Notes on a minibinder for mitochondrial ribosomal protein L33

The target is the mitochondrial 39S ribosomal protein L33 from Tylenchina.

Target sequence: MGAKSRFMIVQLKSVISGTTKVWVRERAGDSVKKILFDPALGKEVLFTEFDKVKGKADLKPYVRKMYGLS

Starting binder: HSAAEERAEKRALKREILRLIRRLRREGRKLRSPVARRSARTHATILYAFIVGASGNEDSDEAVEGFSVANLEQKVRIAQAAIADTVAFRRRE

Predicted complex (target, then binder):
């Protein structure tokens, strides 16, 4: 039995507007940096990880595919 | 605070988070921009998976039993912010 799930949920913040979003990454993975839609600006901007959301989540295959996870 | 009272509080917070997720999905479907619609749907899907856990059963409290009340309150705030951002974007769209 593993100690924790392979994946974790994190909070990202727009570098321009400060808008926050949730994202999923591997627990052992690097901090997330991604170009994502920013609703405050109406366009895609850089979001960087700033916080972790505590909890357990089992990700169904389609969710993993949505975020480029295996 | 008793264990039973804490469990009841967590259940109430879970129900509120699920209600907010449903509202986020509804507000997201109203957006004209396909990219914005997908963004709202993605956000709701992640929050849902977090609250319902592996079971996929909304009636199960197993997933939320692992959160503190404070952690669940944070998730309420996250969902509320996502809704507010979605509604604000729709008004400008």
């Amino acid at each position: 039995m593993g100690a924790k799930s392979r994946f974790m949920i994190v909070q990202l913040k727009s570098v321009i507007s400060g808008t926050t979003k949730v994202w999923v990454r591997e627990r052992a993975g690097d901090s997330v940096k991604k170009i994502l839609f920013d609703p405050a600006l109406g366009k895609e901007v850089l979001f960087t990880e700033f916080d972790k959301v505590k909890g357990k989540a089992d990700l169904k295959p389609y969710v993993r595919k949505m975020y480029g996870l295996s | 605070h008793s264990a039973a009272e804490e469990r009841a509080e967590k259940r109430a917070l879970k129900r509120e988070i699920l209600r907010l997720i449903r509202r986020l999905r509804r507000e997201g479907r109203k957006l004209r921009s396909p990219v914005a619609r997908r963004s709202a749907r993605t956000h709701a899907t992640i929050l849902y998976a977090f609250i319902v856990g592996a079971s996929g059963n909304e009636d199960s409290d197993e997933a939320v039993e692992g959160f503190s009340v404070a952690n669940l309150e944070q998730k309420v705030r996250i969902a509320q912010a996502a809704i507010a951002d979605t509604v604000a974007f729709r008004r400008r769209e």

Nothing here has been measured: every structure and outcome is a computed prediction.

The first candidate is I46F. Ile46, in the binder's second helix, lies against the target's Ile9, Val22, Trp23, Val24 and Tyr67. The change is predicted to be neutral and is not kept. Phe46 reaches the same residues except Ile9, so this hydrophobic patch seems to tolerate a ring without rewarding it.

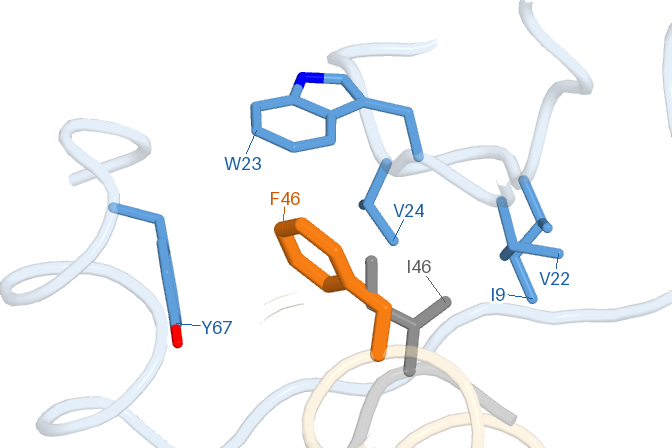
I46F beside target Ile9, Val22, Trp23, Val24 and Tyr67, with the old side chain gray, the new one orange and target residues blue. These views use one predicted model apiece and draw its polar contacts as dashes; the description keeps to bonds found in a majority of the models.

Next comes A36R+A49V, in the same helix. Ala36 touches target Phe37, while Ala49 has no consistent partner. The pair ranks lower, and the model cannot place the binder with confidence. Arginine may crowd Phe37, but the valine could also be responsible.

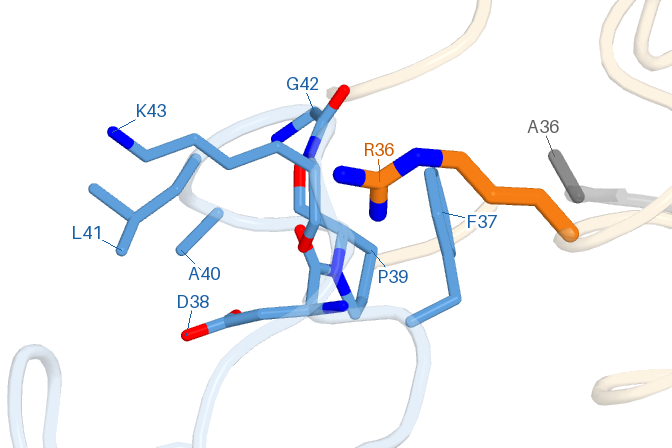
A36R, overlaid on the earlier design's pose, near target residues Phe37 to Lys43.

F50M replaces a second-helix ring that rests on target Ile9, Val53 and Ala57. Computed binding goes up, and this becomes the running best. Met50 retains only Ile9, while binder Ile46 gains target Leu59 and binder Asn71 gains target Lys54; some other second-helix contacts drop away. A flexible side chain may let the binder settle more comfortably.

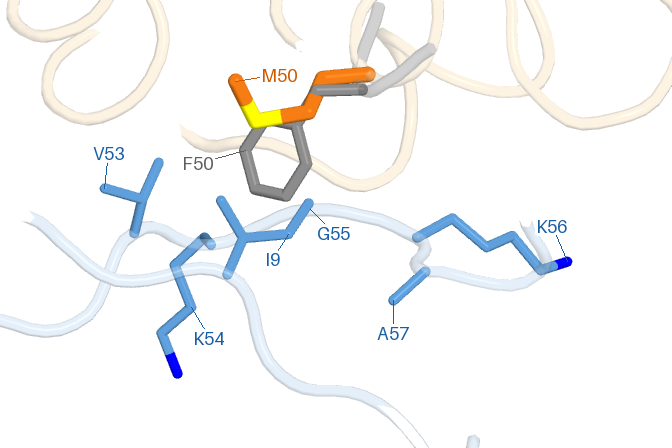
F50M with target Ile9 and the stretch from Val53 to Ala57.

V35F+A36F+Q74M alters Val35 and Ala36, both against target Phe37, and fourth-helix Gln74, which hydrogen bonds to target Gln11. It ranks far lower, with no reliable binding geometry. The added rings could overfill the space by Phe37, and methionine cannot replace the hydrogen bond, but these effects are not separable.

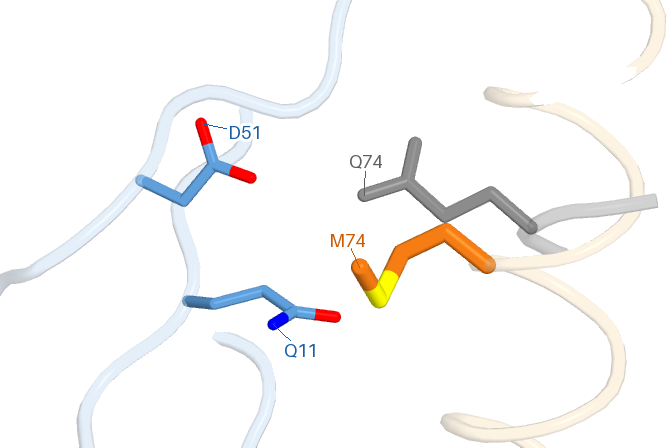
Q74M with target Gln11 and Asp51.

M50I changes the methionine touching target Ile9. This is predicted to be deleterious. Ile50 still meets Ile9, but binder Ile46 loses target Val24 and Leu59, and binder Asn71 loses target Lys54, despite gains around target Phe37, Trp23 and Glu44. Since methionine outranks both phenylalanine and isoleucine, an unbranched, adaptable chain seems to suit this position.

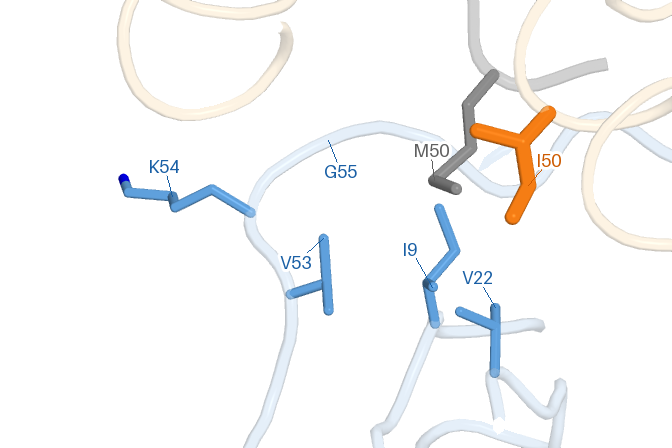
M50I with target Ile9, Val22, Val53, Lys54 and Gly55.

In I46E+R92A, the outgoing Ile46 contacts target Val22, Val24, Leu59 and Tyr67, and Arg92, in the fourth helix, hydrogen bonds to the backbone of target Pro39 and Ala40. Computed binding goes down sharply and the pose becomes uncertain. Burying a charge among hydrophobic residues is a plausible cost, and alanine also gives up the arginine's hydrogen bonds.

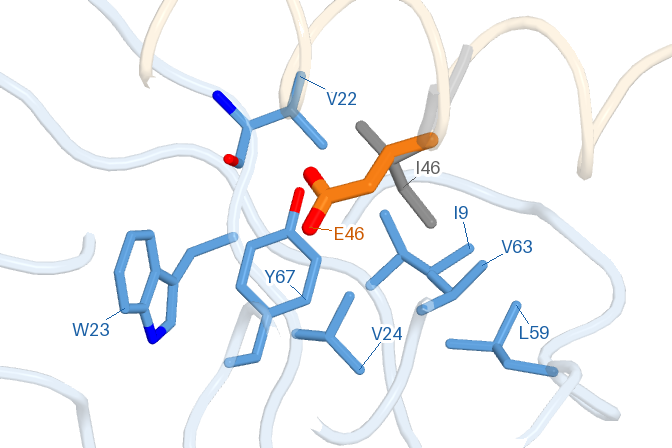
I46E, overlaid on the earlier design's pose, among target Ile9, Val22, Val24, Leu59 and Tyr67.

The next candidate is S39Y+Q74M+F89W. Second-helix Ser39 hydrogen bonds to target Lys21, Gln74 does so to target Gln11, and fourth-helix Phe89 sits on target Phe37, Pro39 and Gly42. It ranks much worse and yields no trustworthy complex. Extra bulk near Phe37 and disrupted polar contacts are both possible causes.

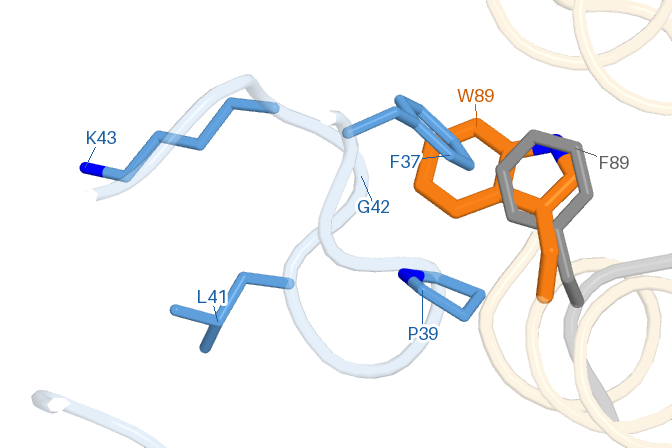
F89W with target Phe37, Pro39 and Gly42.

R92H by itself replaces the arginine that reaches the backbone of target Pro39 and Ala40. The prediction is strongly deleterious, leaving the binder without a well-defined placement. Histidine is shorter, stiffer and mostly uncharged, and may fit this loop poorly.

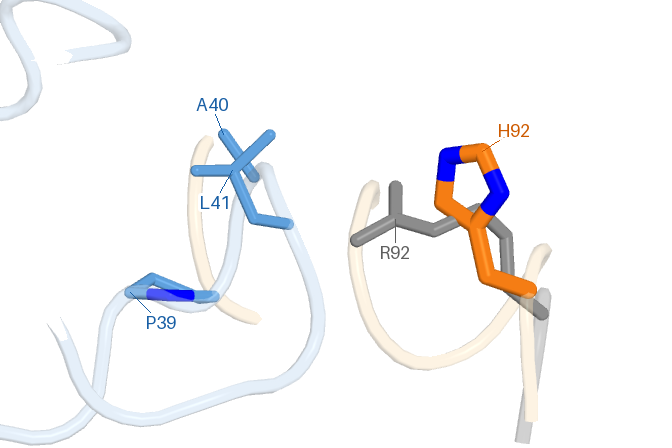
R92H beside target Pro39, Ala40 and Leu41.

H43Q+T45N falls in the second helix. His43 touches target Lys21 and Val22 and hydrogen bonds to the Val22 backbone; Thr45 touches target Met66. The pair ranks far higher and both changes enter the running best. Gln43 preserves the hydrogen bond and the Lys21 contact, and Asn45 stays on Met66. Binder Thr42 and Ile46 regain target Trp23, at the expense of Met66 and Leu59, and binder Ser39 regains target Phe37. The helix may seat better along the target's strand, though neither change can be credited alone.

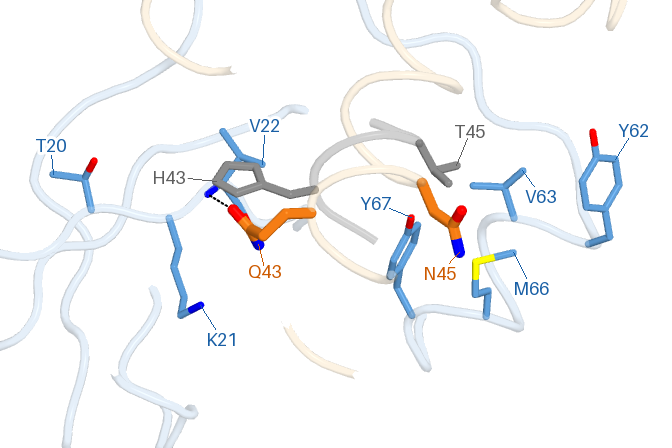
H43Q+T45N with target Lys21, Val22, Met66 and Tyr67.

S39F+S55E follows. Ser39 hydrogen bonds to target Lys21 and touches Phe37, while Ser55, in a binder loop, only grazes target Lys60. Computed binding goes down a long way. Phe39 meets target Lys21, Phe37 and Pro39 but cannot make the hydrogen bond, and Glu55 remains peripheral. Binder Thr42 loses target Trp23 and Tyr67, and binder Ile46 loses target Ile9, suggesting that the ring pushes the helix out of position.

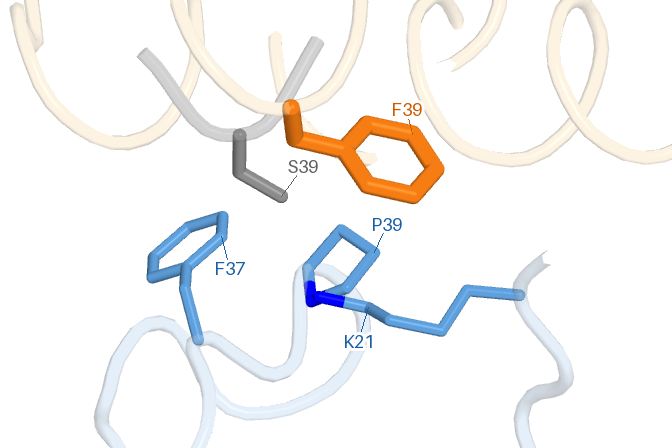
S39F with target Lys21, Phe37 and Pro39.

I46S+R92K swaps the isoleucine covering target Ile9, Val22, Trp23, Val24 and Tyr67, along with the arginine bonded to the backbone of target Pro39 and Ala40. This ranks far worse. Ser46 keeps only Tyr67, with which it forms a hydrogen bond, and Lys92 bonds only to Ala40. Uncovering the hydrophobic patch probably matters, although the lysine may contribute.

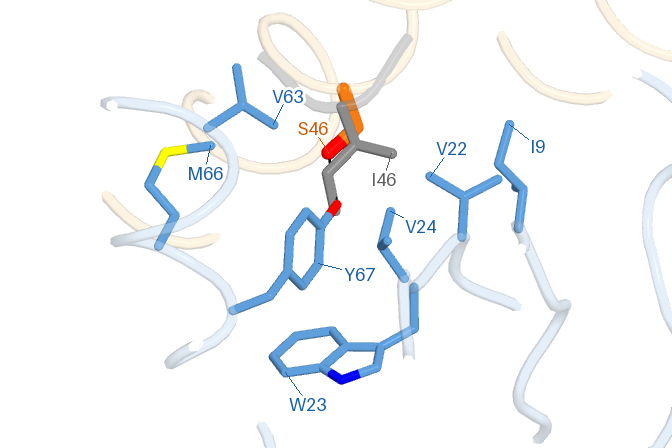
I46S with target Ile9, Val22, Trp23, Val24 and Tyr67.

N71Y+Q74H+F89Y lies wholly in the fourth helix. Asn71 touches target Lys54, Gln74 now just brushes target Gln11 and Asp51, and Phe89 covers target Phe37, Pro39 and Gly42. The candidate ranks lower. Tyr71 spreads over target Val53 to Gly55 and bonds to the Lys54 backbone, while binder Lys75 loses its bond to that backbone. His74 stays marginal and Tyr89 keeps the same partners. The contacts do not clearly explain the decline.

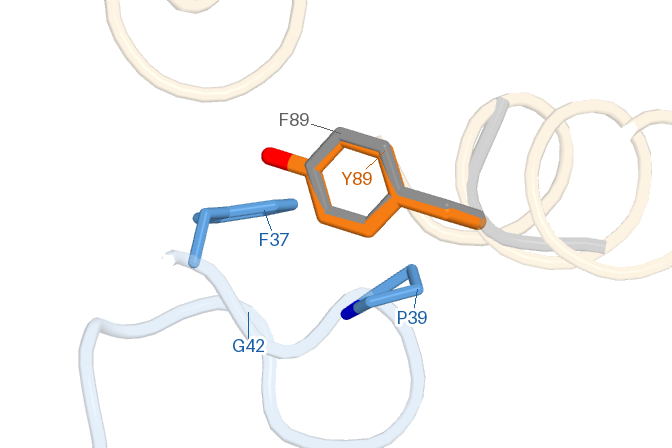
F89Y with target Phe37, Pro39 and Gly42.

F89M changes only the ring lying on target Phe37, Pro39 and Gly42. It is predicted to be highly deleterious. Met89 misses Gly42, and binder Arg92 loses its hydrogen bond to target Ala40. The flat phenyl ring likely fits this loop closely and steadies the end of the helix.

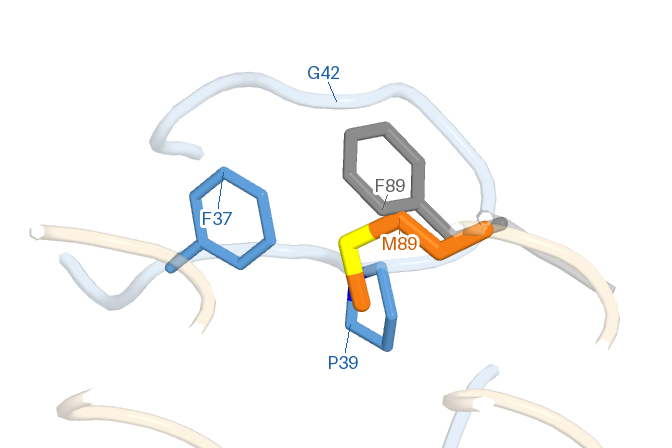
F89M against target Phe37, Pro39 and Gly42.

A36E+F67Y combines Ala36, next to target Phe37, with Phe67, a binder loop residue resting on target Lys54 and Gly55. It ranks much lower. Tyr67 keeps both partners, but Glu36 finds no stable contact, and binder Ser39, Thr42 and Gln43 lose their packing on target Phe37, Trp23 and Lys21. That pattern points tentatively to the glutamate, a poor neighbor for an aromatic face.

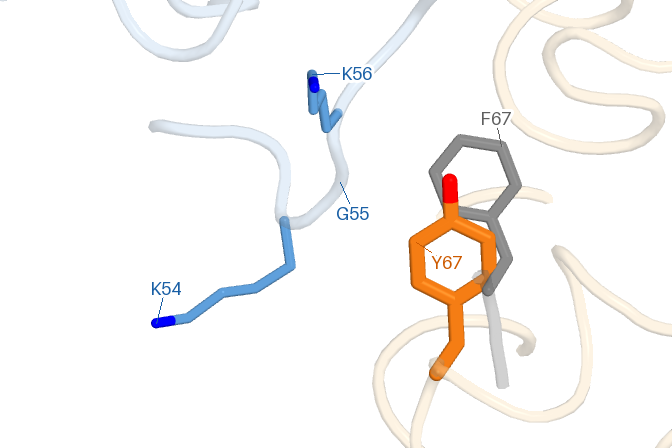
F67Y with target Lys54, Gly55 and Lys56.

A36W+G53W puts tryptophans at Ala36, which touches target Phe37, and at loop residue Gly53, on the fringe of target Asp58 and Lys60. Computed binding goes down steeply, and no dependable pose emerges. Either site may lack room, and losing glycine could strain the binder's loop.

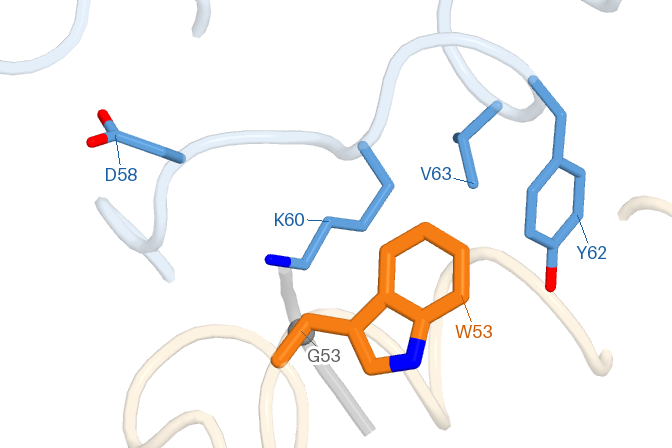
G53W near target Asp58, Lys60, Tyr62 and Val63.

I78L+R92L alters fourth-helix Ile78, against target Gln11 and Val22, and Arg92, bonded to the backbone of target Pro39 and Ala40. The prediction is neutral, so the running best stands. Leu78 adds target Val53, while Leu92 has no lasting target contact. The added packing may offset that loss, or the arginine's bonds may be dispensable, in which case their loss alone would not explain the histidine result.

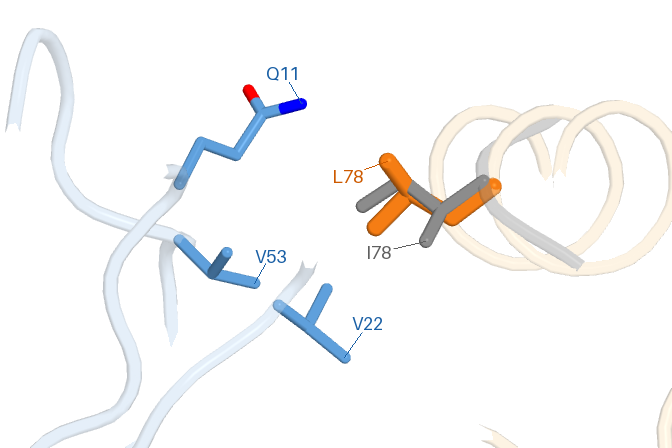
I78L with target Gln11, Val22 and Val53.

In I51V+N71D+K75P, second-helix Ile51 has no regular target partner, Asn71 touches target Lys54, and fourth-helix Lys75 hydrogen bonds to the Lys54 backbone. The combination is predicted to be beneficial and becomes the running best. Asp71 stays on Lys54, Val51 and Pro75 make no persistent target contact, and binder Gln74 gains target Val53. Adding a negative charge and removing a positive one may suit this lysine-rich loop, but no change is isolated.

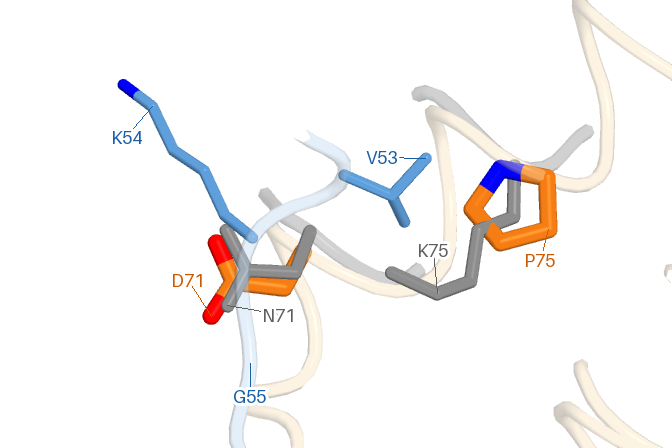
N71D+K75P with target Val53, Lys54 and Gly55.

This is the best design overall, carrying H43Q+T45N+F50M+I51V+N71D+K75P. It ranks far higher than the start, and its interface is confidently predicted.

Final binder: HSAAEERAEKRALKREILRLIRRLRREGRKLRSPVARRSARTQANILYAMVVGASGNEDSDEAVEGFSVADLEQPVRIAQAAIADTVAFRRRE

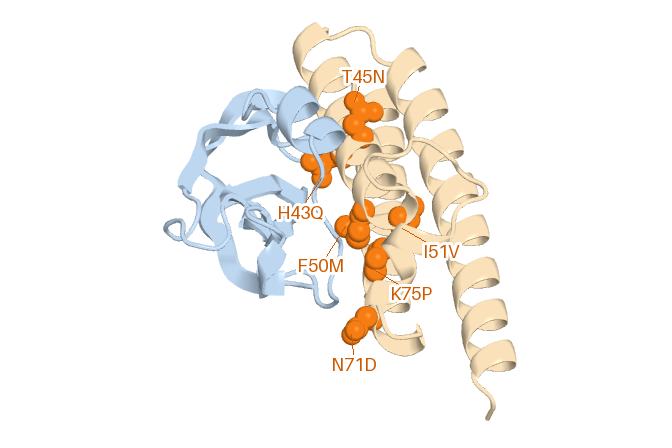
The final complex, with the target pale blue, the binder pale orange and side chains that differ from the start as orange spheres.

The predictions favor a binder that covers the target's hydrophobic strand surface with one helix and meets its flanking loops with another. Position 46 wants a substantial nonpolar side chain, isoleucine or phenylalanine, over target Val22, Trp23, Val24 and Tyr67. Position 50 prefers flexible methionine by target Ile9, and position 78 accepts isoleucine or leucine by target Val22. Gln43, bonded to the target's Val22 backbone, is favored together with Asn45.

Around target Phe37, the predictions favor small residues at binder positions 36 and 39, with Ser39 bonding to target Lys21, and phenylalanine at 89. Arg92 suits the neighboring backbone, although leucine is tolerated alongside Leu78. Near target Lys54, the favored arrangement is Phe67 with Asp71 and Pro75, the latter pair tested only together with Val51.

The clearest things to avoid are methionine at 89, histidine at 92 and isoleucine at 50, each deleterious in prediction on its own. Polar residues at 46 and larger residues at 36 or 39 also look unfavorable, though that evidence comes only from combined changes.